The target is large ribosomal subunit protein uL23c from Gracilariaceae: MSNNKNTLALMNIIKRPILTDKTTKMVEDNKYYFAVEIKTKKSEIKQAVEKLFNVKVEKINTLIIRPQKKRIGKHTGYKSQYKKAIVKLNNKYRINLFSDN

The starting antibody Fv, whose residues are marked heavy or light and numbered sequentially along each chain: VH: QVQLVQSGAEVKKPGASVKVSCKASGYSFYFSAMHWVRQAPGQGLEWMGYIAPFFGTTKYNEKFKGKATMTSDTSASTAYMELSSLRSDDTAVYYCARALNFNNLAMAYWGQGTTVTVSS VL: DIVMTQSPSTLSASVGDRVTITCKASQSISKWLAWYQQKPGKAPKLLISDATTLRSGVPSRFSGSGSGTEFTLTISSLQPDDFATYFCQQTKSTPYTFGQGTKLEIK

All structures here are predicted, and every binding outcome is inferred from them rather than measured.

## Design 1

Problem: What does light W32E, in CDR-L1, do to the starting antibody?

Solution: It is predicted to impair binding severely and is dropped. The tryptophan lies against target R94. Glutamate could in principle pair with arginine, but no reliable complex emerges, suggesting that the broad ring matters in this pose.

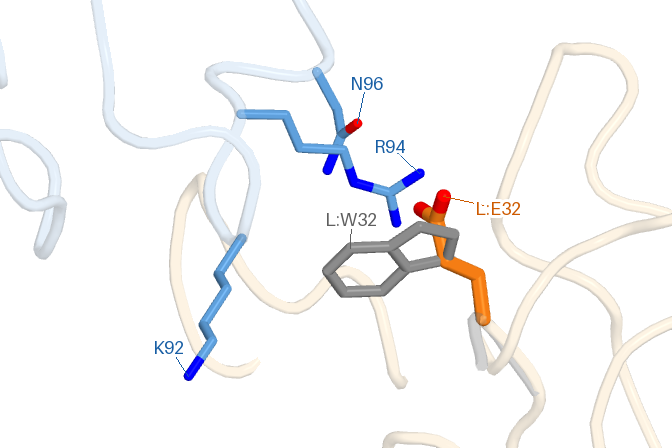
Light W32E is overlaid on the earlier pose near target K92, R94 and N96, with the old side chain gray, the new one orange and target residues blue. The close-ups each come from a single predicted structure, whose polar contacts are dashed; only those that persist from model to model count as bonds in the text.

## Design 2

Problem: How does heavy F54Q + N103I, in CDR-H2 and CDR-H3, compare with the start?

Solution: It ranks far lower and is discarded. Heavy F54 contacts target I14, R16, P17 and F53, while heavy N103 touches target Y93 and hydrogen-bonds with R94 and N96. The variant cannot be placed confidently. Losing either the ring or the amide could be responsible.

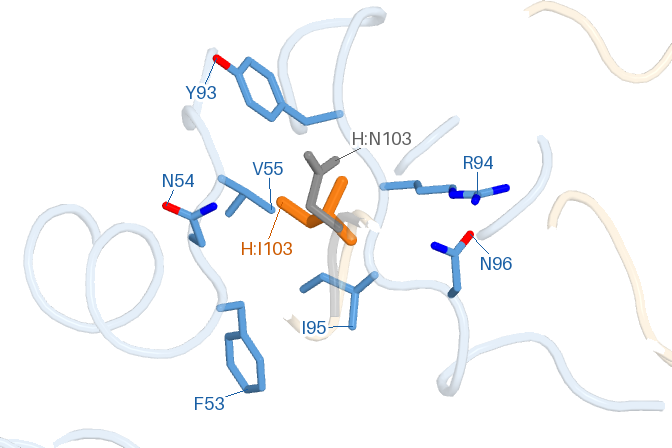
Heavy N103I is overlaid on the earlier pose near target Y93, R94 and N96.

## Design 3

Problem: What follows from heavy F55R + K59N, both in CDR-H2?

Solution: The pair is expected to hurt badly, so the start remains the best design so far. Heavy F55 rests on target P17, F53, L97 and F98, and heavy K59 on target D100. The variant has no dependable pose, perhaps because a charge enters a hydrophobic patch, or because another disappears beside aspartate.

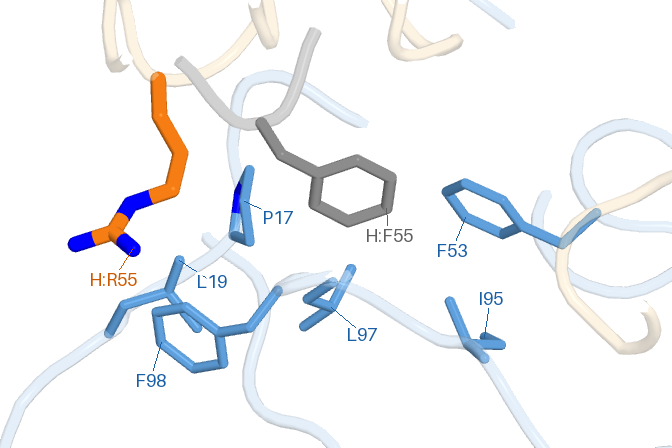
Heavy F55R is shown with target P17, F53, L97 and F98.

## Design 4

Problem: Where does heavy A33V, in CDR-H1, rank?

Solution: It ranks higher and becomes the best design so far. Alanine only grazes target L97, and valine makes no consistent target contact, so the contacts do not explain the gain.

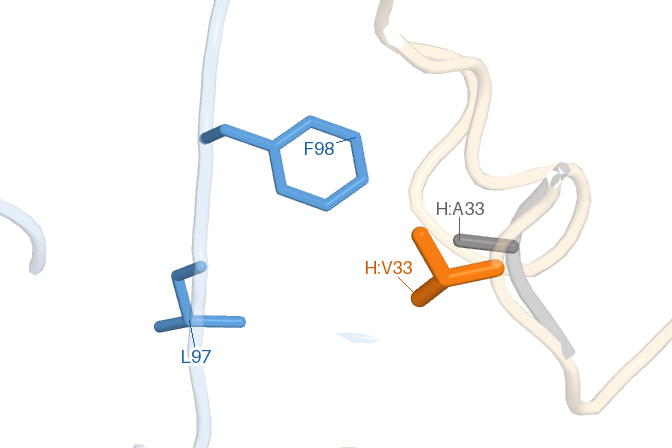
Heavy A33V appears with target L97 and F98.

## Design 5

Problem: With heavy V33 in place, what does heavy F55A do?

Solution: It is computed to be roughly neutral and is not kept. The ring touches target P17, F53 and L97, whereas alanine reaches only L97. New contacts, heavy S28 with target M11 and heavy F54 with target L97, may compensate.

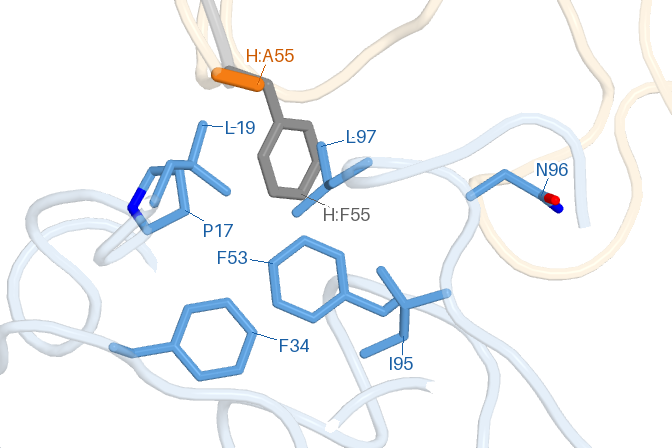
Heavy F55A is drawn with target P17, F53 and L97.

## Design 6

Problem: How does heavy I51H, in CDR-H2, fare?

Solution: The ranking is essentially unchanged, and isoleucine stays. Neither side chain steadily touches the target, which may be why the exchange matters little.

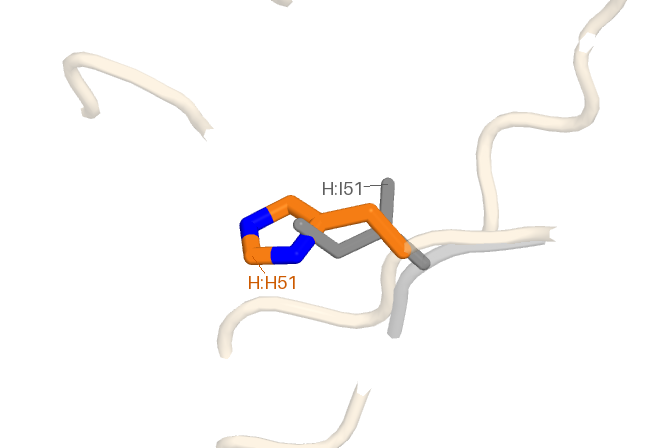
Heavy I51H is shown with no target residue close enough to draw.

## Design 7

Problem: What is the effect of heavy F102I, in CDR-H3?

Solution: It is predicted to improve binding and is carried forward. Isoleucine keeps the contact with target F53, but the backbone hydrogen bond with target N96 goes and the antibody shifts. Heavy Y27 and F31 gain target M11 and I14, respectively, and heavy Y30 hydrogen-bonds to the target K15 backbone. Meanwhile, heavy N101, heavy L105 and light W32 lose their packing on target N54, N96 and R94, respectively. The smaller side chain may let CDR-H1 settle closer.

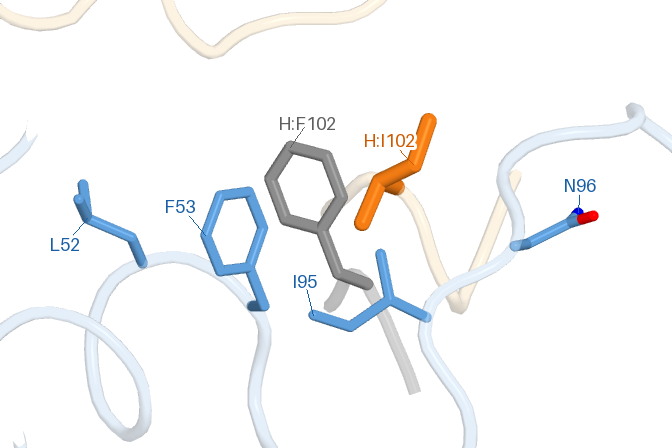
Heavy F102I appears with target L52, F53, I95 and N96.

## Design 8

Problem: How does heavy F31M + light K92P, in CDR-H1 and CDR-L3, compare with the best design so far?

Solution: It is computed to be strongly unfavorable and is dropped. Heavy F31 covers target M11, I14, L52 and F53, and light K92 hydrogen-bonds with the target N101 backbone. No convincing pose remains. Methionine lacks the flat ring, and proline lacks hydrogen-bond donors, so either could contribute.

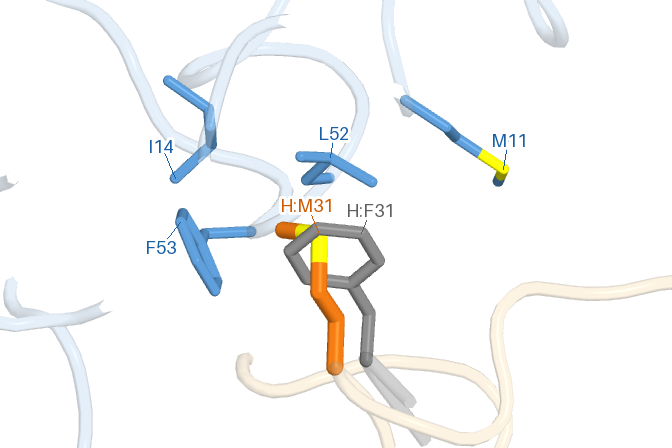
Heavy F31M is overlaid on the earlier pose beside target M11, I14, L52 and F53.

## Design 9

Problem: What does heavy N101S, in CDR-H3, do?

Solution: It is expected to hurt and is set aside. Asparagine only brushes target N54, while serine packs against it. That added contact does not account for the decline.

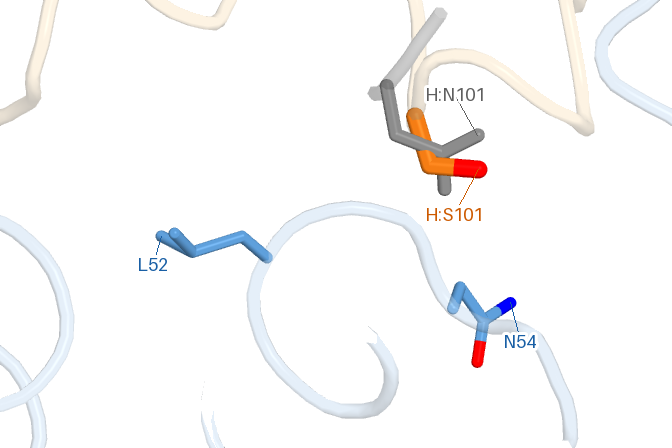
Heavy N101S is drawn with target L52 and N54.

## Design 10

Problem: What happens when heavy Y30F removes a hydroxyl from CDR-H1?

Solution: The design ranks lower, so tyrosine stays. Phenylalanine cannot make the hydrogen bond to the target K15 backbone and finds no lasting contact. That loss apparently outweighs new packing of heavy N101 on target N54 and heavy I102 on target I95.

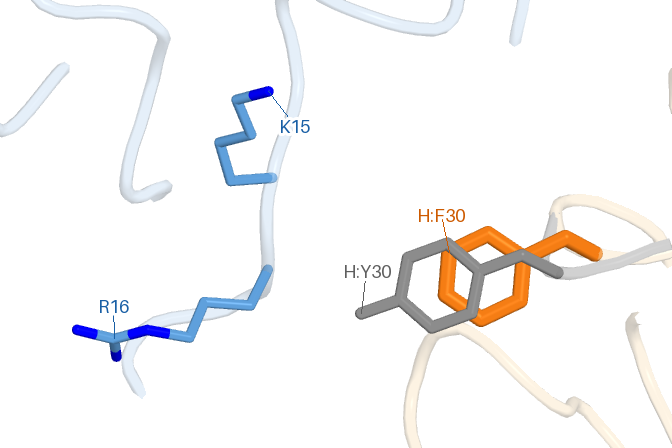
Heavy Y30F appears with target K15 and R16.

## Design 11

Problem: How does heavy S28D + Y30D, in CDR-H1, fare?

Solution: The pair is predicted to impair binding greatly and is discarded. Heavy S28 rests on target M11, whereas aspartate merely skims target N4, T7, L8 and M11. Heavy D30 loses the bond to target K15. The pose shifts, restoring light W32 against target R94 but separating heavy Y27 from target M11, and heavy F31 and F54 from target I14. Two negative charges may suit this hydrophobic edge poorly.

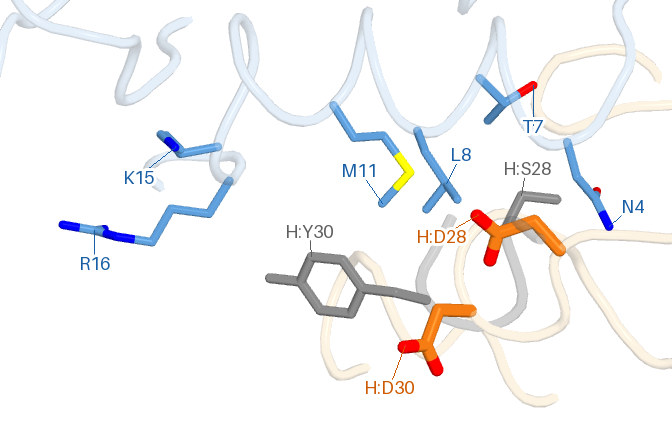
Heavy S28D + Y30D is shown with target N4, T7, L8, M11 and K15.

## Design 12

Problem: Where does heavy N103R rank?

Solution: It ranks far lower and is not kept. Asparagine hydrogen-bonds to the backbone of target F53, R94 and N96. Arginine instead bonds to the target N54 backbone and leans on V55 and Y93, while heavy Y27 loses target M11. It is probably too long to reproduce the compact amide's bonds.

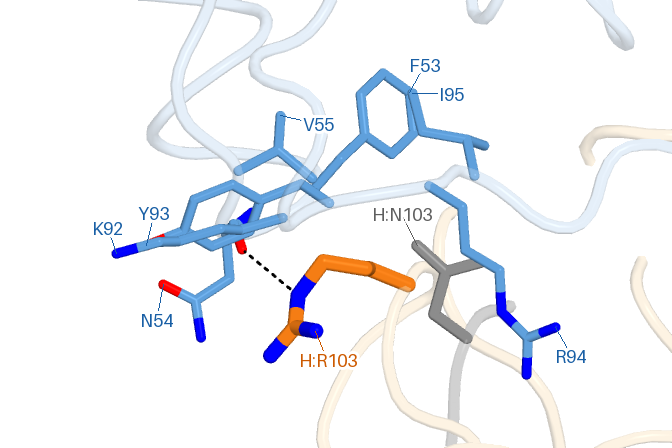
Heavy N103R is drawn with target F53, N54, V55, Y93 and R94.

## Design 13

Problem: What comes of exchanging one ring for another with heavy F54H?

Solution: This is expected to hurt severely, and phenylalanine stays. Packing on target I14, R16, P17, F34 and F53 gives way to a hydrogen bond with the I14 backbone. The antibody moves and, despite new contacts elsewhere, CDR-H1 loses those gained in Design 7. Histidine seems too polar for this patch.

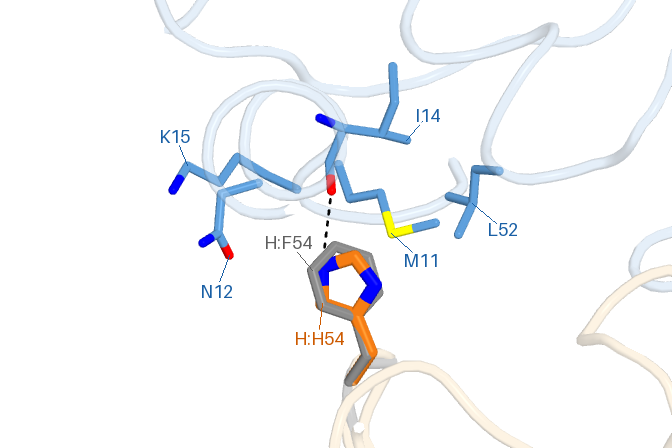
Heavy F54H appears near target M11, I14 and K15, with the old binder overlaid on the new pose.

## Design 14

Problem: How does heavy F54L + L105T, in CDR-H2 and CDR-H3, compare?

Solution: It is computed to be unfavorable and is dropped. Heavy L54 keeps target P17 and F53 but misses I14, R16 and F34. Heavy N103 gains packing on target F53, and heavy Y27 loses target M11. Neither residue at heavy 105 steadily touches the target, making the lost ring the likelier cause, though the pair does not isolate it.

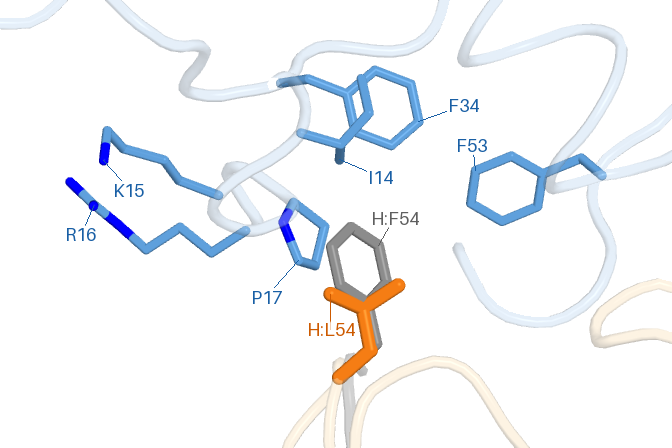
Heavy F54L is shown with target I14, R16, P17, F34 and F53.

## Design 15

Problem: What does heavy N101S + light W32E do to the best design so far?

Solution: The pair is predicted to improve binding, and both mutations are kept. Beforehand, heavy N101 grazes target N54 and light W32 rests on the target's own N101. Neither replacement makes a steady contact, but heavy I102 gains packing on target L52, and heavy N103 on target F53.

Serine alone ranks lower in Design 9, so the gain appears to need the glutamate, by itself or in combination. Unlike in Design 1, light W32 no longer lies on target R94, which may make it easier to replace.

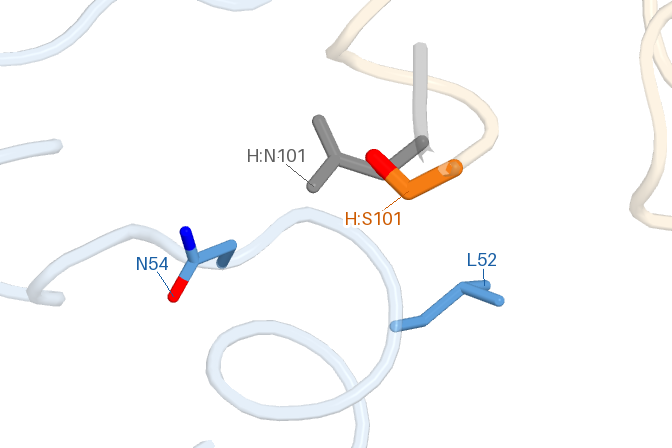
Heavy N101S appears with target L52 and N54.

## Design 16

Problem: On this background, what does heavy F54L do alone?

Solution: It ranks far lower and is discarded. Phenylalanine spans target I14, R16, P17, F34 and F53, while the leucine variant has no reliable pose. Hydrophobicity alone seems insufficient without the ring's size and shape.

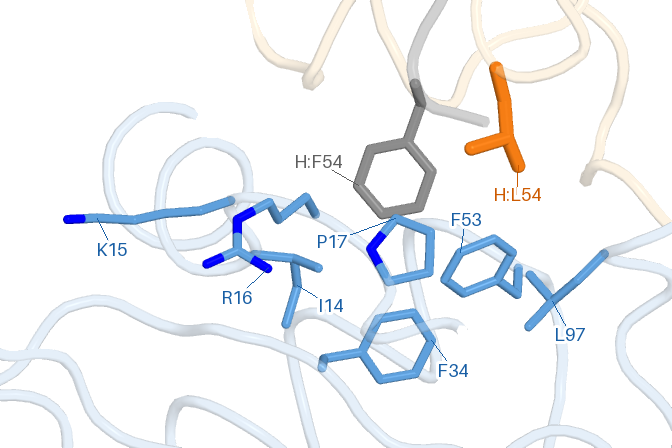
Heavy F54L is drawn with target I14, R16, P17, F34 and F53.

## What the predictions favor

The best design overall is Design 15, which carries heavy A33V + heavy N101S + heavy F102I + light W32E and ranks far higher than the start, with a confidently predicted interface: VH: QVQLVQSGAEVKKPGASVKVSCKASGYSFYFSVMHWVRQAPGQGLEWMGYIAPFFGTTKYNEKFKGKATMTSDTSASTAYMELSSLRSDDTAVYYCARALSINNLAMAYWGQGTTVTVSS VL: DIVMTQSPSTLSASVGDRVTITCKASQSISKELAWYQQKPGKAPKLLISDATTLRSGVPSRFSGSGSGTEFTLTISSLQPDDFATYFCQQTKSTPYTFGQGTKLEIK

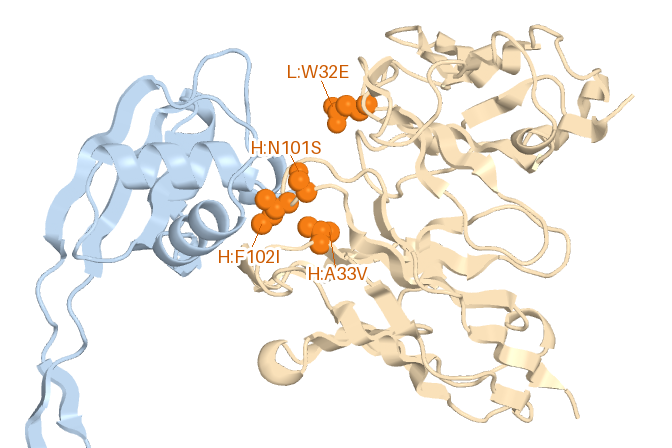
The whole final complex shows the target in pale blue and the binder in pale orange, with side chains that differ from the start as orange spheres.

The predictions favor an interface carried by the heavy chain. Its clearest preference is phenylalanine at heavy 54, against target I14, R16, P17, F34 and F53. Heavy F31 extends the hydrophobic packing to target M11, I14 and L52, and isoleucine is preferred to phenylalanine at heavy 102, against target L52 and F53. Heavy F55 covers target P17, L97 and F98, although alanine is tolerated on an earlier background.

The favored polar groups reach the target's backbone: the heavy Y30 hydroxyl at target K15, and the short heavy N103 amide at target F53 and R94. Heavy V33 and the pairing of heavy S101 with light E32 are also favored, without steady contacts of their own.

The predictions argue against histidine or leucine at heavy 54, arginine at heavy 103, removing the heavy Y30 hydroxyl, and paired aspartates at heavy 28 and 30. They also argue against assuming that a mutation's effect carries over once the pose or the accompanying mutations change.